# Reading a nanobody interface, mutation by mutation

The starting design is a 125-residue nanobody that rests its three CDR loops against helices and loop residues of a sequence from an ATP-hydrolyzing DNA topoisomerase of an unclassified Rhodococcus.

Target: MSESMTGHGERLRVLRALQLCLDNTVEVMSVVAQSTDDDSAVAALKVRFGFDDLQARAVLAMQIRRFSATENAQLKREIAELEAALK

Starting nanobody: QVQLVESGGGSVQAGGSLRLSCAASGYISRFAILGWFRQAPGKEREGVAALNTVRDKTYYADSVKGRFTVSLDNAKNTVYLQMNSLKPEDTALYYCAALRYYPSDPLSVDDYDYWGQGTQVTVSA

Here is the predicted structure of the unmutated complex.
Amino acid sequence: MSESMTGHGERLRVLRALQLCLDNTVEVMSVVAQSTDDDSAVAALKVRFGFDDLQARAVLAMQIRRFSATENAQLKREIAELEAALK
Amino acid sequence: QVQLVESGGGSVQAGGSLRLSCAASGYISRFAILGWFRQAPGKEREGVAALNTVRDKTYYADSVKGRFTVSLDNAKNTVYLQMNSLKPEDTALYYCAALRYYPSDPLSVDDYDYWGQGTQVTVSA
């Protein structure tokens, strides 16, 4: 129970960061493109969007295919399911 | 285009409670931070509470800590401000505000780009 709830909470926070990026695509790409390496991109994402380290690294590692409409819809569904489970 | 619409204001006696709502006309998930501000007659608009939408981290002005709670319901596209133990000095026009990126000060009026038109809260002694 507690382990499942902990895992759901951490995953939810990560998915919310990904969702913010899908809803701010141009700004996210601009931040990453202006960065010189992975560590500086992570730092810039944390400053710009208020992410923690895990969230910023997940965003940087996100496959570009996640921006498709089908993937966006799936992300919203998964977030909704996790939010319902944590109530 | 984003519109923020506040509701839930009204008159209440000191010690009472109100819950304000702010509905967004679009995905509220596009905002990195959501804030509540207020402006009493003759005073400047000031930050009351704010919420980092992706980390559930909250920020409160010292004058409202322990009495006010900000929360978010993504499914309803709505941010809330629960106001308990209301005092006459809480009387003000309350505004919902939003920003797509993380500001240097979550409670600073100057950083927010998106604003509602406000809802009046009046607390009588």
């Amino acid at each position: 129970m507690s382990e499942s709830m902990t895992g759901h909470g951490e995953r939810l926070r990560v998915l919310r960061a990904l969702q913010l990026c899908l809803d701010n695509t141009v700004e996210v790409m601009s931040v990453v493109a202006q960065s010189t390496d992975d560590d500086s991109a992570v730092a810039a994402l944390k400053v710009r969007f208020g992410f923690d380290d895990l969230q910023a690294r997940a965003v940087l590692a996100m496959q570009i295919r996640r921006f498709s409409a089908t993937e966006n819809a799936q992300l919203k569904r998964e977030i909704a399911e996790l939010e319902a489970a944590l109530k | 285009q984003v519109q923020l619409v506040e509701s839930g204001g009204g008159s209440v006696q000191a010690g009472g409670s109100l819950r304000l709502s702010c509905a967004a006309s679009g995905y509220i998930s596009r905002f990195a931070i959501l804030g509540w501000f207020r402006q009493a007659p003759g005073k400047e608009r000031e930050g009351v509470a704010a919420l980092n939408t992706v980390r559930d981290k909250t920020y409160y002005a010292d004058s409202v800590k322990g009495r006010f709670t900000v929360s978010l319901d993504n499914a309803k596209n709505t941010v809330y401000l629960q106001m308990n133990s209301l005092k006459p000095e809480d009387t003000a026009l309350y505004y919902c505000a939003a920003l797509r990126y993380y500001p240097s000060d979550p409670l600073s009026v100057d950083d927010y780009d998106y604003w509602g038109q406000g809802t009046q809260v009046t607390v009588s002694a």

All structures and outcomes here are model predictions, not experimental results. Numbering is sequential along each chain, not by an antibody scheme.

In CDR2, V54 nestles among target R16, A17, L20 and F51, while D56 forms a salt bridge with target R16. In CDR3, R100 hydrogen-bonds to target D23 and N24, and Y101 and Y102 lie along target R48 to G50. CDR1 reaches target D23, N24 and K76. This design is the current lead.

## Candidate 1

Would S to A at position 29, V to Q at position 54 and Y to F at position 101 be preferred over the current lead?

No, the lead is predicted to bind far better. Alanine cannot keep serine's hydrogen bond to target D23, and glutamine brings a polar amide toward target L20 and F51. Phenylalanine retains the ring that meets target R48, but without a reliable pose, the effects cannot be separated.

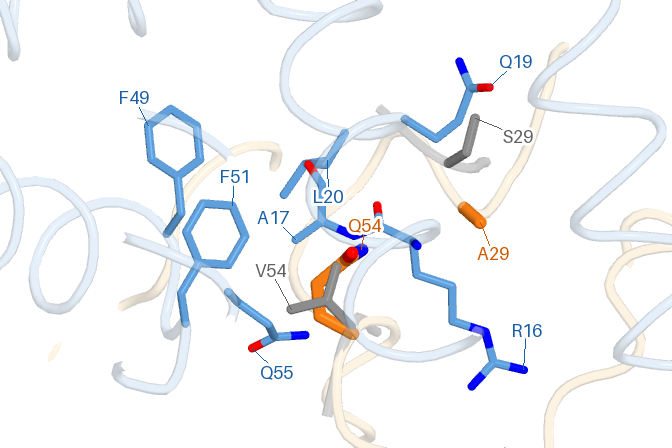
Mutations V to Q at position 54 and S to A at position 29, old side chains gray and new orange, with target residues including L20 and F51 blue. Only one of the repeated predictions is pictured each time, with dashes for its possible hydrogen bonds; only those that persist from model to model count as bonds in the text.

## Candidate 2

Is S to F at position 29 with R to Y at position 55 an improvement?

No, it is a large predicted step backward, with no dependable pose. Phenylalanine replaces a small hydrogen-bonding partner of target D23 with a bulky ring. Arginine lies against target F51 and D52, so tyrosine may forfeit an attraction to that aspartate.

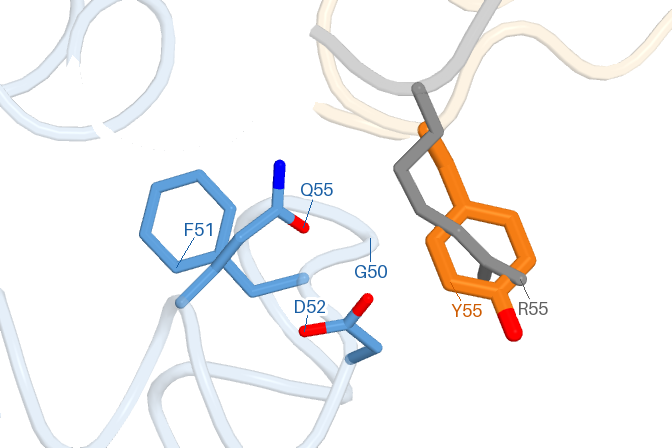
Mutation R to Y at position 55, with target F51 and D52.

## Candidate 3

Would R to K at position 100 and Y to D at position 101 make the binder better?

Probably not; it looks far worse to the model, which cannot place it confidently. Lysine keeps the charge but may not bridge target N24 and the D23 backbone as arginine's branched tip does. Aspartate could attract target R48, yet removes the ring resting there.

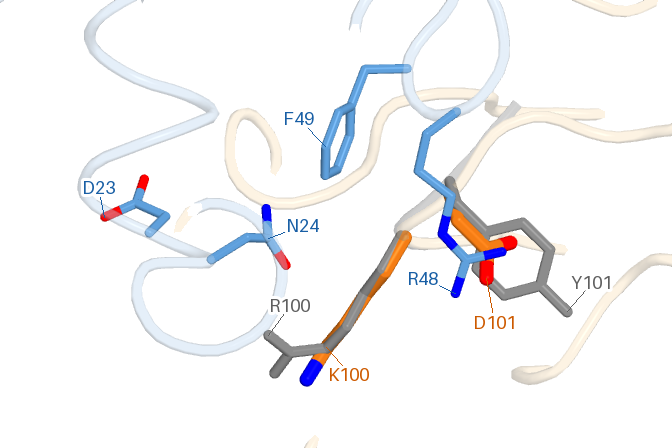
Mutations R to K at position 100 and Y to D at position 101, overlaid on the earlier pose with target D23, N24 and R48.

## Candidate 4

Which direction does binding move with V to Q at position 54 and Y to T at position 102?

Sharply downward, in the prediction, and the pose is uncertain. Glutamine again puts polarity in valine's largely greasy site. Threonine could retain the backbone hydrogen bond to target R48, but probably cannot cover target F49 and G50 as tyrosine does.

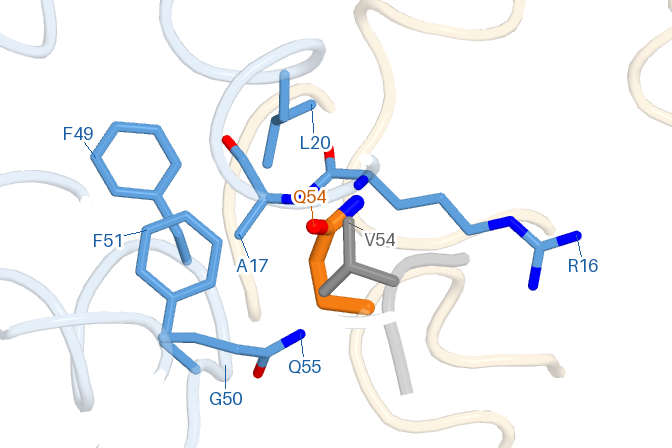
Mutation V to Q at position 54, with target R16, L20 and F51.

## Candidate 5

Could F to Y at position 31, T to L at position 53 and R to Q at position 100 give a tighter hold?

No, a much looser hold is expected, and no clear pose emerges. Binder F31 and T53 only graze target L20 and R16, respectively. Losing arginine's reach and charge near target D23 and N24 is a plausible cost, though not an isolated one.

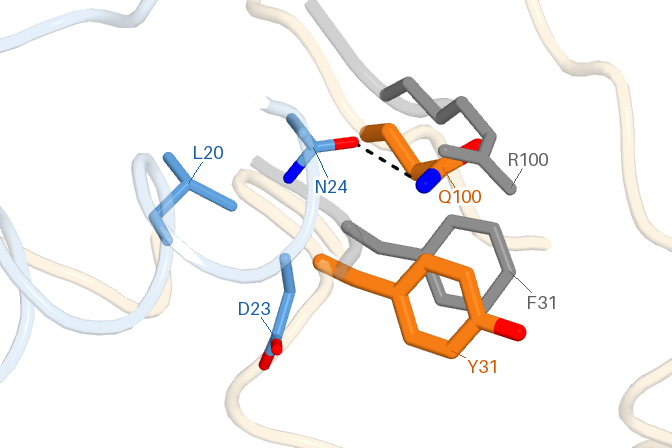
Mutations R to Q at position 100 and F to Y at position 31, with target L20, D23 and N24.

## Candidate 6

Would Y to E at position 27, T to E at position 53 and Y to D at position 101 be preferred over the current lead?

No, computed binding strongly favors the lead. The original residues meet target K76, R16 and R48, so acids might seem complementary. Yet the model finds no convincing placement, suggesting that opposite charges alone cannot replace the packing.

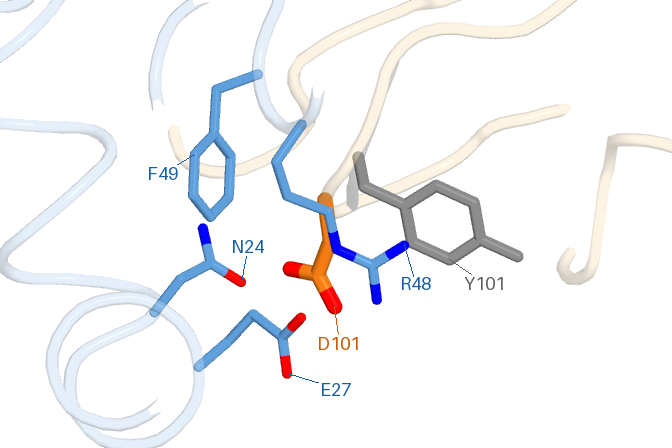
Mutation Y to D at position 101, overlaid on the earlier pose with target E27, R48 and F49.

## Candidate 7

Is N to T at position 52 with V to G at position 54 an improvement?

No, predicted binding takes a long step backward, leaving the pose unresolved. The shorter threonine may miss asparagine's hydrogen bond to the target G50 backbone. Glycine removes the side chain lying against target L20 and F51 and may loosen CDR2.

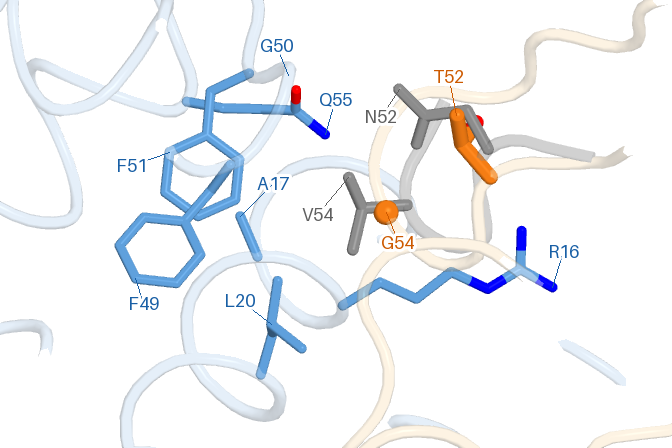
Mutations V to G at position 54 and N to T at position 52, overlaid on the earlier pose with target L20, G50 and F51.

## Candidate 8

Would S to N at position 29 and V to I at position 54 make the binder better?

Probably not; the prediction looks far worse. Both mutations preserve general chemistry while adding size. Space may be limited beside target D23 or around target L20 and F51, although there is no trustworthy pose to show a clash.

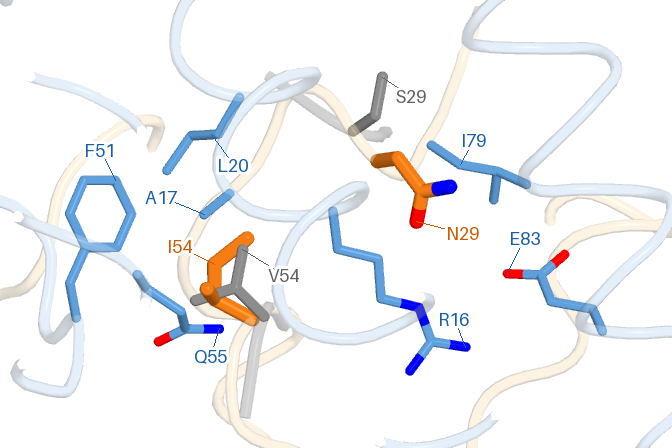
Mutations V to I at position 54 and S to N at position 29, with target R16, L20 and F51.

## Candidate 9

Which direction does binding move with S to E at position 29, A to Y at position 32 and R to T at position 100?

Steeply downward, as modelled, with no settled placement. Glutamate may repel target D23, and tyrosine may crowd target L20 and F49, which alanine just brushes. Threonine is probably too short for arginine's hydrogen bonds.

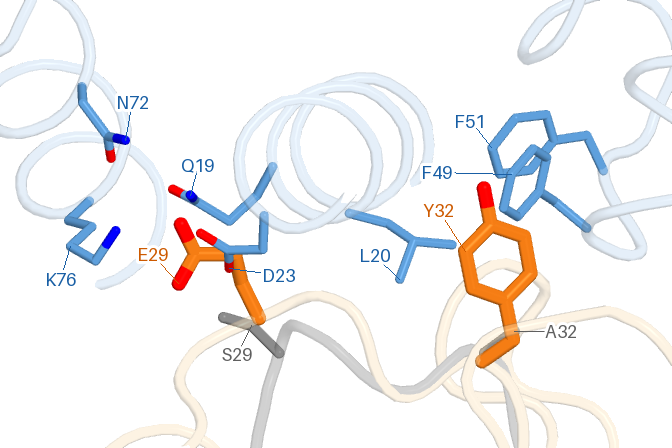
Mutations S to E at position 29 and A to Y at position 32, overlaid on the earlier pose with target L20, D23 and F49.

## Candidate 10

Could L to K at position 99, Y to F at position 101 and D to E at position 111 give a tighter hold?

Yes, a tighter hold is predicted. Where tyrosine leans only on target R48, phenylalanine also contacts N24, E27 and F49, and binder A32 now settles against target F49. Dropping the hydroxyl may let the ring seat more closely. Positions 99 and 111 make no stable target contact before or after, though they could help indirectly. All three mutations carry forward into the current lead.

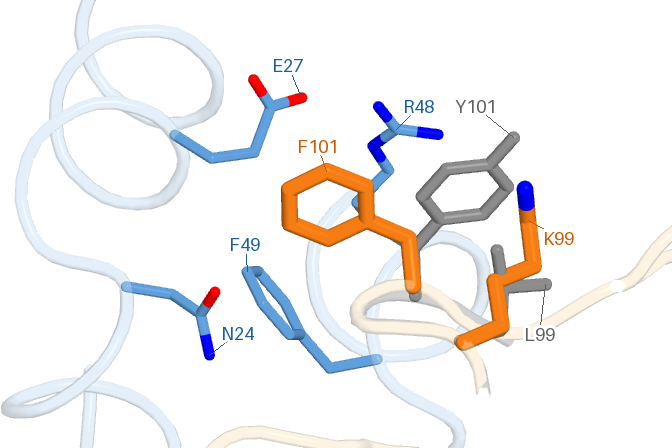
Mutations Y to F at position 101 and L to K at position 99, with target N24, E27, R48 and F49.

## Candidate 11

Would V to I at position 54 and F to Y at position 101 be preferred over the current lead?

No, the lead is expected to bind far better. Isoleucine may overfill the site by target L20 and F51, while the restored hydroxyl may disturb packing near target E27 and F49. The pose is too uncertain to confirm either.

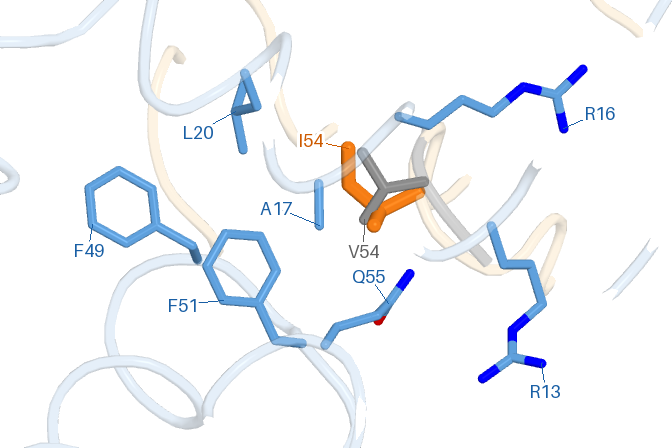
Mutation V to I at position 54, with target R16, L20 and F51.

## Candidate 12

Is A to L at position 32 with F to Y at position 101 an improvement?

No, it is a major computed setback, without a credible pose. Both original residues touch target F49, so enlarging them together may crowd that ring.

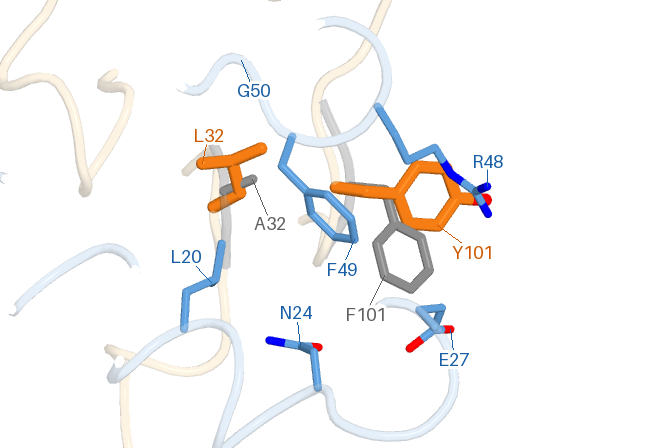
Mutations F to Y at position 101 and A to L at position 32, with target L20, R48 and F49.

## Candidate 13

Would F to D at position 31 and F to Y at position 101 make the binder better?

Probably not; modelled binding looks far worse, and the placement is unreliable. Aspartate puts charge where phenylalanine skims hydrophobic target L20, and may also unsettle CDR1. The hydroxyl at position 101 could add to the cost.

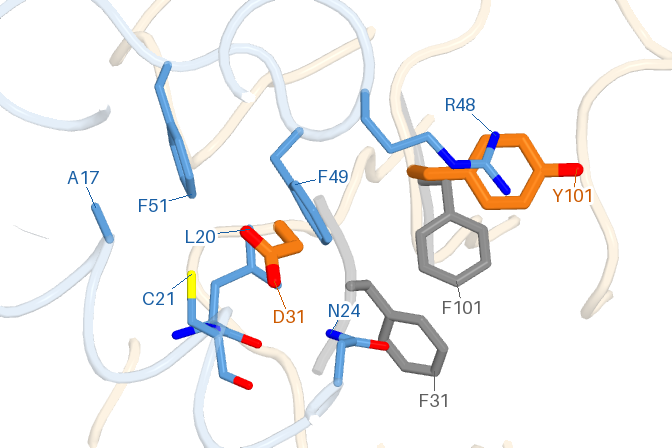
Mutations F to Y at position 101 and F to D at position 31, overlaid on the earlier pose with target L20, N24 and F49.

## Candidate 14

Which direction does binding move with Y to E at position 27, F to V at position 31 and V to E at position 54?

Far downward, by prediction, with no firm pose. CDR1 loses rings near target K76 and L20. Burying glutamate against target L20 and F51 is probably costly, even with target R16 nearby.

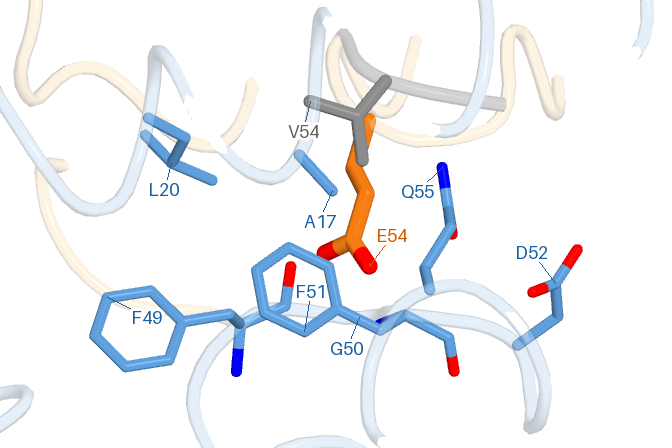
Mutation V to E at position 54, overlaid on the earlier pose with target L20, F51 and D52.

## Candidate 15

Could Y to R at position 27 and F to V at position 101 give a tighter hold?

No, the computed hold is looser. Arginine still touches target K76 but brings like charges together. Valine keeps target E27, R48 and F49 while losing N24. Binder A32 also loses target F49, and a new contact between binder R30 and target D23 apparently does not compensate.

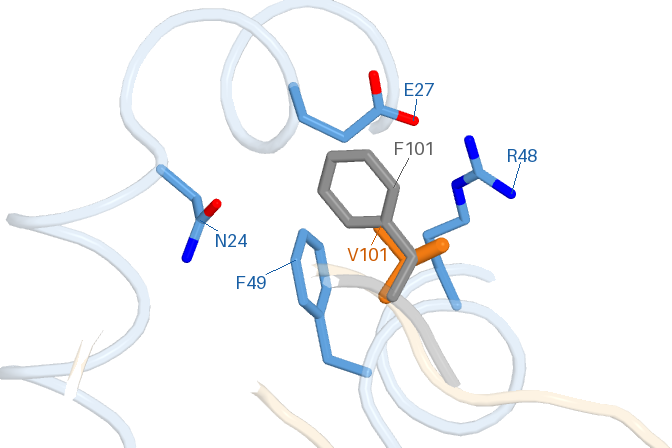
Mutation F to V at position 101, with target N24, E27, R48 and F49.

## Candidate 16

Would Y to G at position 27 and D to P at position 56 be preferred over the current lead?

Yes, this candidate is predicted to bind better. Glycine gives up the contact with target K76. Binder D56 no longer has a steady partner in the lead, and proline only grazes target R13.

Elsewhere, binder R55 gains a hydrogen bond to the target G50 backbone, and binder N74 trades its bond to target E83 for packing against R16. Binder V54 loses target A17. Rigid proline and flexible glycine may reshape the loops, but these mixed contacts do not clearly explain the gain. Both mutations are kept.

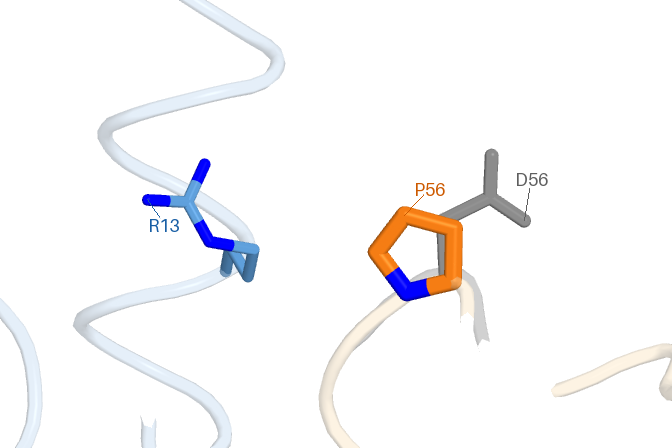
Mutation D to P at position 56, with target R13.

## What this target wants

Candidate 16 is the best design overall, predicted to bind far better than the start. It carries G27, P56, K99, F101 and E111.

Final nanobody: QVQLVESGGGSVQAGGSLRLSCAASGGISRFAILGWFRQAPGKEREGVAALNTVRPKTYYADSVKGRFTVSLDNAKNTVYLQMNSLKPEDTALYYCAAKRFYPSDPLSVDEYDYWGQGTQVTVSA

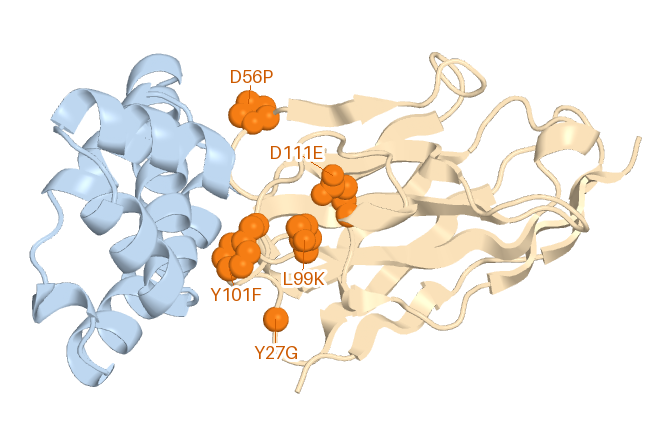
The final complex, with the target pale blue, the binder pale orange and side chains that differ from the start as orange spheres.

The predictions favor a compact hydrophobic valine at binder position 54, against target R16, L20 and F51. Around target R48 and F49, they favor the rings of binder F101 and Y102, with little A32 alongside. Binder S29, R100 and the R30 backbone supply hydrogen bonds to target D23 and N24, while binder N52 and R55 bond to the target G50 backbone. Position 27 appears not to need a ring, nor position 56 a charge.

The predictions disfavor candidates that resize V54 or make it polar, enlarge A32, replace S29 or R100, or put an acid at position 101. A positive charge beside target K76 also looks unhelpful. Because every candidate combines mutations, each single-position preference remains an inference.